# Designing a minibinder against a YfcL family protein

The target is a YfcL family protein from Gammaproteobacteria, or possibly one domain of it. Its binding site is mostly helical and mixes aromatic and aliphatic side chains with glycines and charged groups.

Target sequence: MIKNLHTIADVYQHLDNLFDQDIDSDTLFASGYLRGLFSSAVSQFADEKQEISTAMIQEVSDKLTKAKTELSPQDNAIVQNFWLALQHGMLN

Starting minibinder, 79 residues: SFRFREYAPIMKKSKGPKTKEIFNEFNEMAVNGEGSELEILEITAKKIKEDIKETKDPEERKVAKEFLKEVEEEIKELQ

The two are predicted to dock like this:
Amino acid sequence: MIKNLHTIADVYQHLDNLFDQDIDSDTLFASGYLRGLFSSAVSQFADEKQEISTAMIQEVSDKLTKAKTELSPQDNAIVQNFWLALQHGMLN
Amino acid sequence: SFRFREYAPIMKKSKGPKTKEIFNEFNEMAVNGEGSELEILEITAKKIKEDIKETKDPEERKVAKEFLKEVEEEIKELQ
């Protein structure tokens, strides 16, 4: 139930909150991997109150597409599904 | 290549005050190619050692020491 991820800070707080929960290892893996991609996509912004943009979303999606060559198909699907859920929170 | 799936549950086992920081820093380095797998694991082991020194709870410290041992075994496999 992901919602109200309007800023860079909101996304980081969401991911940090997941770590503090008793989540399965697939979700933990996906959250960590996605955090790495997201951090790179937003690295140029010093102010984490910066709002999430379509450009940031596209940058993460592009990086994930390149990741197909380093992740197994199963792991790629897990990360992709996690990313889709985050995107819903960013757009709503 | 890089064994991303294997490290997430291992990283969470560190119970010290830096556990989340260690996990986040590991993933940022690993996902963005900021070192070889060996280099990143060595950095991570150093952070776990620092976390152990700061951890007051004996049970958390014991779990963190076991986590460090697992990371050091992974380092050995890459050498």

The binder's first helix meets the target around Ser25, Asp26, Leu28, Phe29 and Asp75. Its second helix runs from the target's Asp16 and Phe19 past Gly32 and Gly36 to Ser39. Every structure and binding effect described here is computed, not measured. Each round makes swaps in the best design so far, called the parent, and is judged against it.

## Round 1: F4R

Binder Phe4, in the first helix, rests against target Phe29 and Tyr33. With arginine in its place, predicted affinity is far lower. No reliable bound arrangement emerges, plausibly because a charged, flexible side chain suits this aromatic patch poorly.

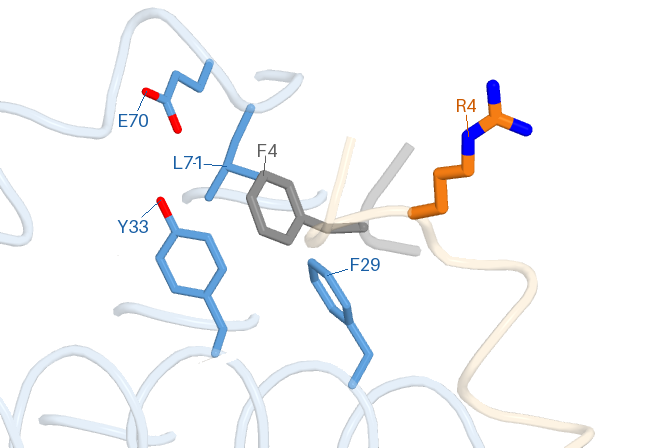
F4R beside target Phe29, Tyr33, Glu70 and Leu71, with the old side chain gray, the new one orange and target residues blue. Throughout, dashed lines are the polar contacts of just the one model drawn; the description keeps to bonds found in a majority of the models.

## Round 2: R5I and A8G

In the binder's first helix, Arg5 forms salt bridges with target Asp26 and Asp75, while Ala8 sits against target Leu28 and Phe29. Computed binding goes down sharply with these swaps.

Neither new residue keeps a steady contact, and the binder shifts: its Arg3 takes over the aspartates, and its Phe4 leaves the aromatic patch. Lost charge, lost packing or glycine's tendency to loosen helices could each contribute.

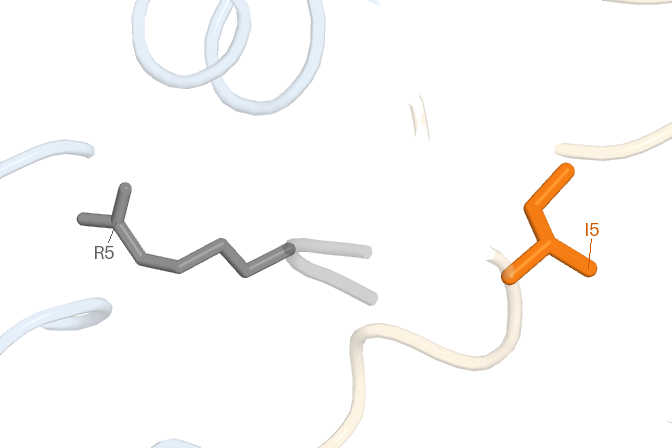
R5I, with the old binder laid onto the new pose and no target residue near enough to draw.

## Round 3: R5K

This swap replaces binder Arg5, the partner of target Asp26 and Asp75, with lysine. Predicted affinity is essentially unchanged, and the parent stays. Lysine keeps both salt bridges and also touches target Phe29, suggesting that positive charge with enough reach matters more than arginine's particular shape.

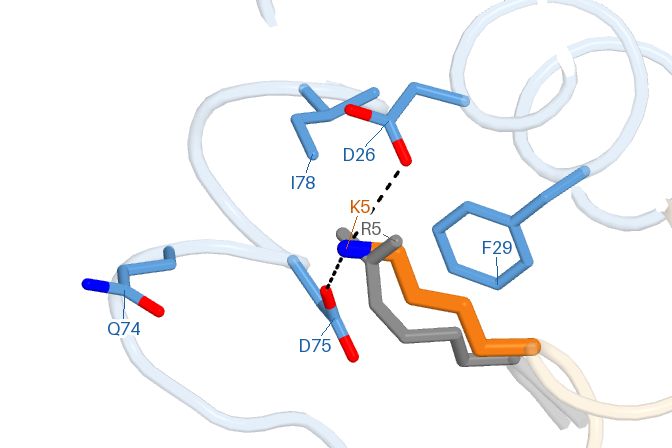
R5K among target Asp26, Phe29, Gln74, Asp75 and Ile78.

## Round 4: R5V and V31I

Binder Arg5 pairs with the target's aspartates, and binder Val31, in the second helix, lies against target Tyr33, Gly36 and Leu37. The variant is expected to be a much weaker binder, and it cannot be placed with confidence. Valine at position 5 cannot form salt bridges, and isoleucine may crowd position 31, but their effects are not separated.

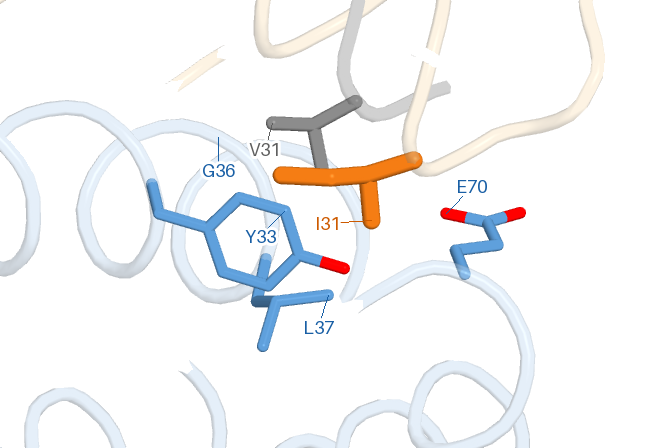
V31I near target Tyr33, Gly36, Leu37 and Glu70.

## Round 5: F23I

Phe23, in the binder's second helix, contacts target Phe19, Leu28 and Gly32. Isoleucine here is predicted to destabilize the complex. It finds no lasting partner, and binder Glu28 and Asn32 also lose contacts. Although hydrophobic, the shorter, branched side chain probably cannot span the space that the ring fills.

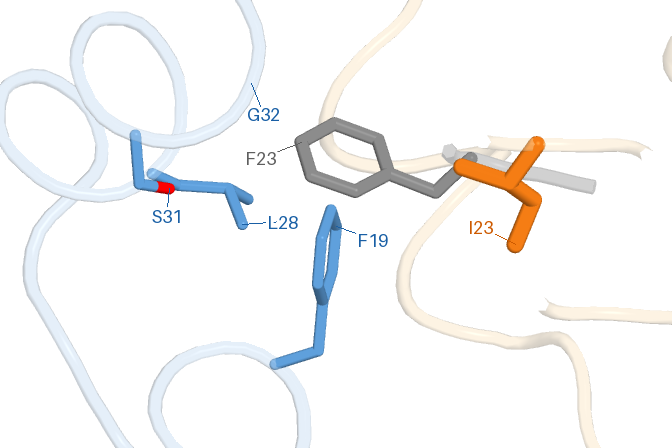
F23I facing target Phe19, Leu28, Ser31 and Gly32.

## Round 6: N24Q

Binder Asn24, also in the second helix, hydrogen bonds to target Asp16 and leans on target Arg35. When it is lengthened to glutamine, computed binding goes down. Glutamine keeps the same partners, so the contacts do not explain the loss.

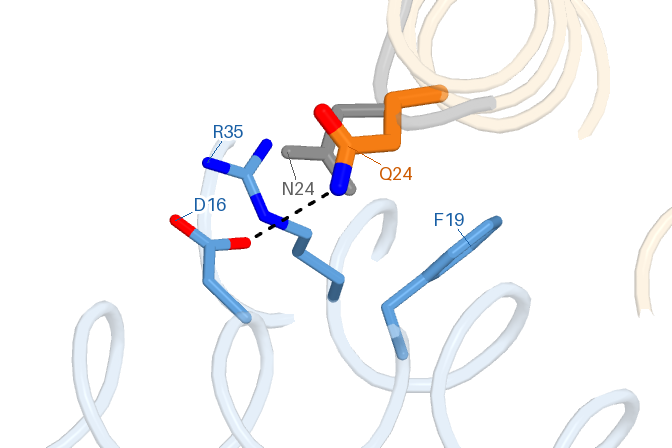
N24Q with target Asp16, Phe19 and Arg35.

## Round 7: K20H

From the second helix, binder Lys20 touches target Asp16 and Phe19 and forms a salt bridge with target Asp20. The histidine variant is expected to be a much stronger binder and becomes the parent.

His20 contacts only target Phe19. Elsewhere, binder Asn24 now reaches Phe19 too, and binder Lys12 gains a salt bridge with target Asp22. A compact ring may fit against Phe19 better than a flexible lysine does, enough to outweigh the lost ion pair.

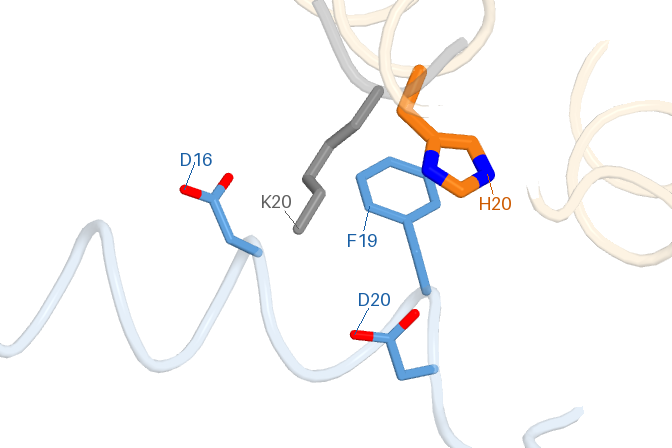
K20H beside target Asp16, Phe19 and Asp20.

## Round 8: K12L and N24F

Binder Lys12, in the first helix, engages the target through a salt bridge to Asp22, a hydrogen bond to the Ile23 backbone and contact with Leu28. Binder Asn24 touches target Phe19 and Arg35. Together the swaps are predicted to destabilize the complex severely.

Leu12 lies against target Ile23 and Leu28 but cannot make lysine's polar bonds, while Phe24 holds no steady contact. Either loss could be responsible.

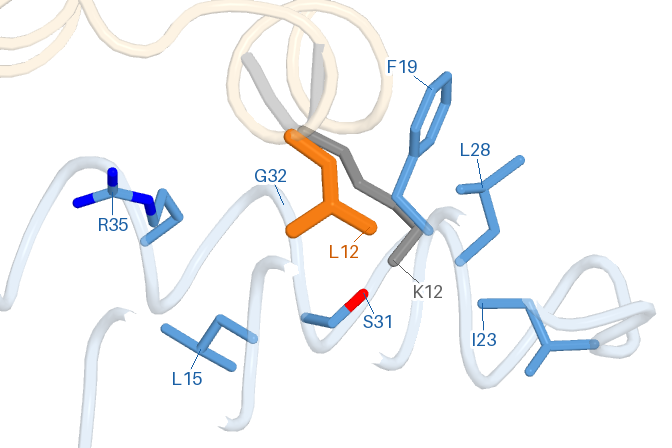
K12L, with the old binder laid onto the new pose, near target residues including Phe19, Ile23 and Leu28.

## Round 9: M11V and E28V

Binder Met11, in the first helix, only grazes target Phe19 and Leu28. Binder Glu28, in the second, forms a salt bridge with target Arg35 and touches target Ser39. Predicted affinity is higher with the two valines, and both pass into the new parent.

Val11 remains marginal to the interface, while Val28 rests on target Arg35 and Ser39. Binder Lys12 also moves from target Leu28 toward Asp24 and Ser25. Valine may suit the nonpolar stem of Arg35, but neither swap can be credited alone.

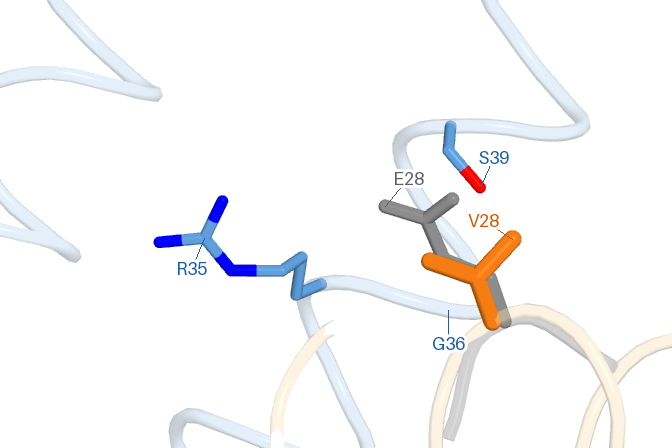
E28V over target Arg35, Gly36 and Ser39.

## Round 10: N32S

Asn32, in the binder's second helix, hydrogen bonds to the backbone of target Gly36. With serine there, the design is expected to be a weaker binder. The bond disappears and Ser32 makes no steady contact, probably because its hydroxyl falls short of where the amide reached.

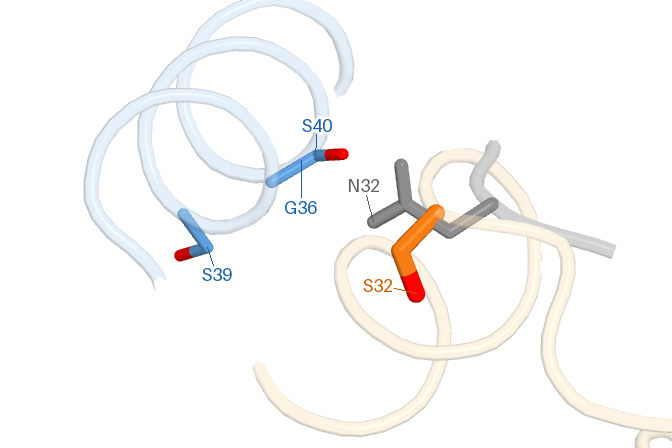
N32S near target Gly36, Ser39 and Ser40.

## Round 11: R5K and K12Y

Binder Arg5 bridges target Asp26 and Asp75. Binder Lys12 bonds to the target's Ile23 backbone and lies along its Asp24 and Ser25. Computed binding goes down steeply, and no trustworthy pose is found. Because R5K was neutral in an earlier parent, suspicion falls on tyrosine, whose bulky ring may not fit beside the target's loop.

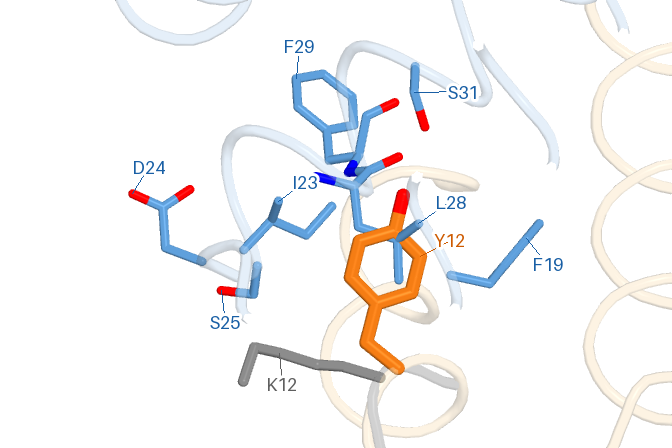
K12Y, with the variant laid onto the parent's pose, near target residues including Ile23, Asp24, Ser25 and Leu28.

## Round 12: H20K and N24F

Binder His20 and Asn24 both touch target Phe19, and Asn24 also contacts and hydrogen bonds to target Arg35. The double swap leaves predicted affinity much lower.

Lys20 regains the salt bridge to target Asp20, and Phe24 keeps the packing without the hydrogen bond. Binder Ala8 and Pro9 lose contact with target Ser25. Undoing the favorable swap of round 7 probably accounts for at least part of the drop.

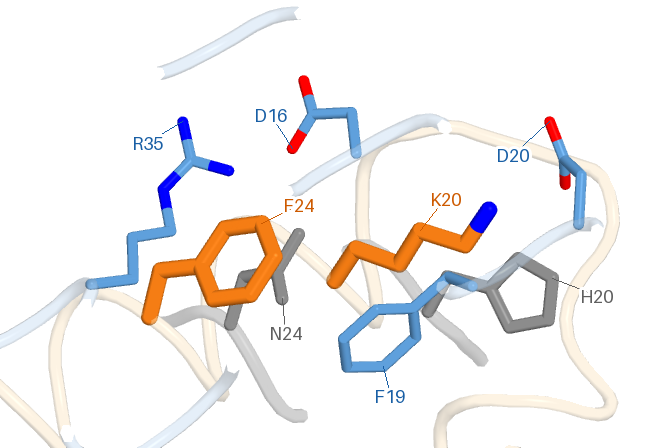
N24F and H20K with target Asp16, Phe19, Asp20 and Arg35.

## Round 13: F4W and F23W

Binder Phe4 contacts target Phe29, Tyr33 and Glu70, and binder Phe23 contacts target Phe19 and Leu28. Enlarging both to tryptophan is predicted to destabilize the complex greatly.

The new rings retain most of those partners, but binder Lys12 loses its bond to the target backbone and binder Asn24 leaves target Phe19. Extra bulk at one or both positions may disturb the fit elsewhere.

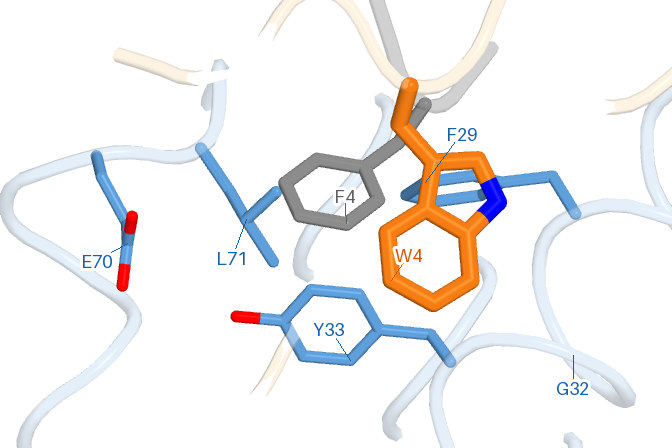
F4W among target Phe29, Gly32, Tyr33, Glu70 and Leu71.

## Round 14: A8G and K12L

Binder Ala8 nestles among target Ser25, Leu28 and Phe29, while binder Lys12 holds the backbone of target Ile23. This variant is expected to be a far weaker binder, and its placement is uncertain. Removing alanine's methyl group and lysine's hydrogen bond donor may loosen the first helix's hold, though the share of each is unknown.

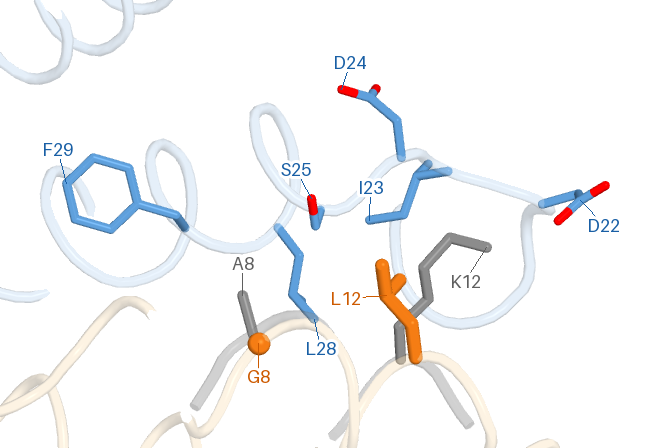
K12L and A8G beside target Asp22, Ile23, Asp24, Ser25, Leu28 and Phe29.

## Round 15: F4N and V28N

Asparagine replaces both binder Phe4, on target Phe29, Tyr33 and Glu70, and binder Val28, on target Arg35 and Ser39. Computed binding goes down. Asn4 has no stable partner, and Asn28 only brushes target Gly36 and Ser39. Lost nonpolar packing at either position is a likely cause.

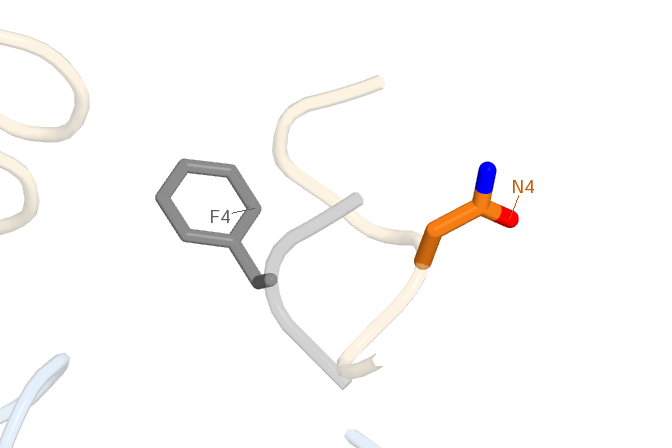
F4N, with the old binder laid onto the new pose and no target residue within drawing distance.

## Round 16: H20K

Binder His20, which rests on target Phe19, returns to lysine with no accompanying swap. Predicted affinity is far lower.

Lysine still touches Phe19 and restores the salt bridge to target Asp20, but binder Ala8 and Lys12 lose target Ser25, and binder Val28 loses target Arg35. Histidine therefore seems to help seat both helices. This swap alone could also account for the loss in round 12.

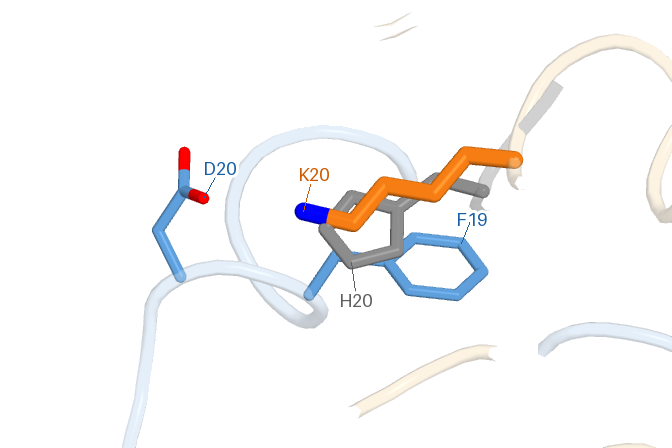
H20K next to target Phe19 and Asp20.

## Round 17: R5N and A8N

Binder Arg5 pairs with target Asp26 and Asp75, and binder Ala8 fits against target Ser25, Leu28 and Phe29. Asparagine at both positions is predicted to destabilize the complex strongly. No dependable pose remains to inspect, but loss of charge at position 5 and crowding at position 8 are both plausible.

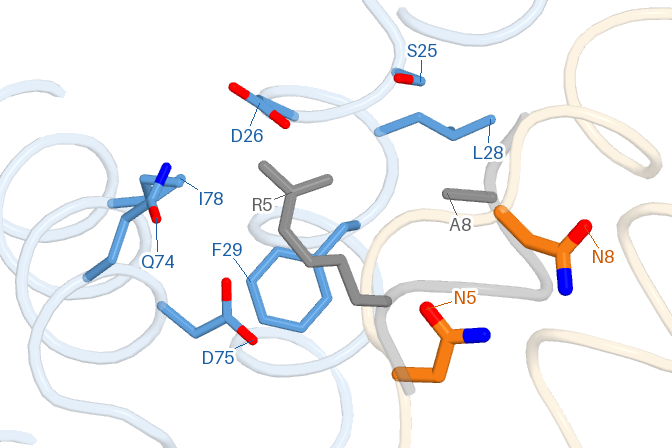
R5N and A8N, with the variant laid onto the parent's pose, near target residues including Asp26, Leu28, Phe29 and Asp75.

## Round 18: H20I and V31W

Binder His20 lies on target Phe19, and binder Val31 on target Tyr33, Gly36 and Leu37. Computed binding goes down by a wide margin, leaving no well-defined complex. Tryptophan may be too large for the close approach to Gly36, though losing histidine could also explain the result.

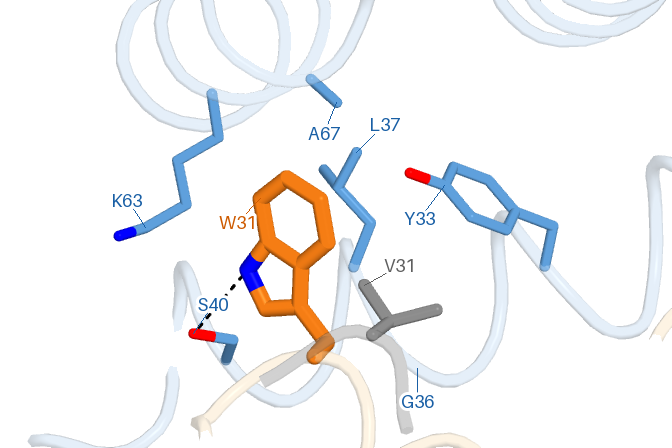
V31W near target residues including Tyr33, Gly36, Leu37 and Ser40.

## The resulting design: M11V, K20H and E28V

The best design overall is the parent formed in round 9. It is expected to be a much stronger binder than the starting design, and its interface is predicted with confidence.

Final sequence: SFRFREYAPIVKKSKGPKTHEIFNEFNVMAVNGEGSELEILEITAKKIKEDIKETKDPEERKVAKEFLKEVEEEIKELQ

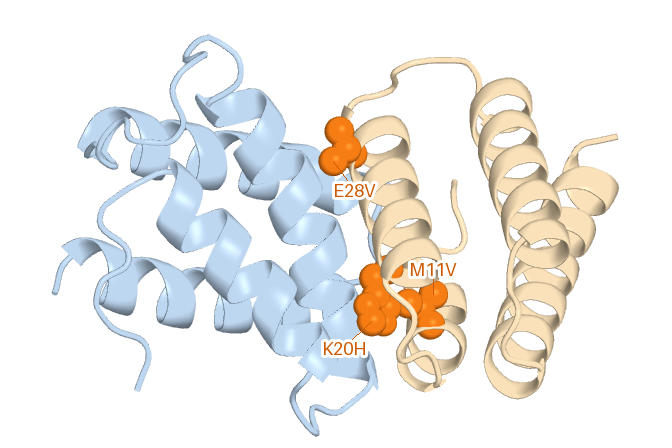
The whole complex, with the target pale blue, the binder pale orange and the M11V, K20H and E28V side chains as orange spheres.

## What this target wants from a binder

On the binder's first helix, the predictions favor phenylalanine at position 4 against target Phe29 and Tyr33, and arginine or lysine at position 5 for target Asp26 and Asp75. They also support a small alanine at position 8 and a lysine at position 12 that reaches the target's loop backbone, although these two were changed only in paired swaps.

On the second helix, the clearest predicted preference is for histidine over lysine at position 20, beside target Phe19. Binder Phe23 supplies an aromatic ring nearby, and binder Asn24 and Asn32 offer short amides to target Arg35 and the Gly36 backbone. Compact valines fit at binder positions 28 and 31, with the cautions that the gain from E28V is inseparable from M11V and that Val31 was never changed alone.

The predictions argue against removing the charge at position 5, replacing the two interface phenylalanines or enlarging them together, and trading hydrogen bonding side chains for hydrophobic bulk. Nor do they reward every salt bridge: both improvements give one up, and close fit appears to count for more at those positions.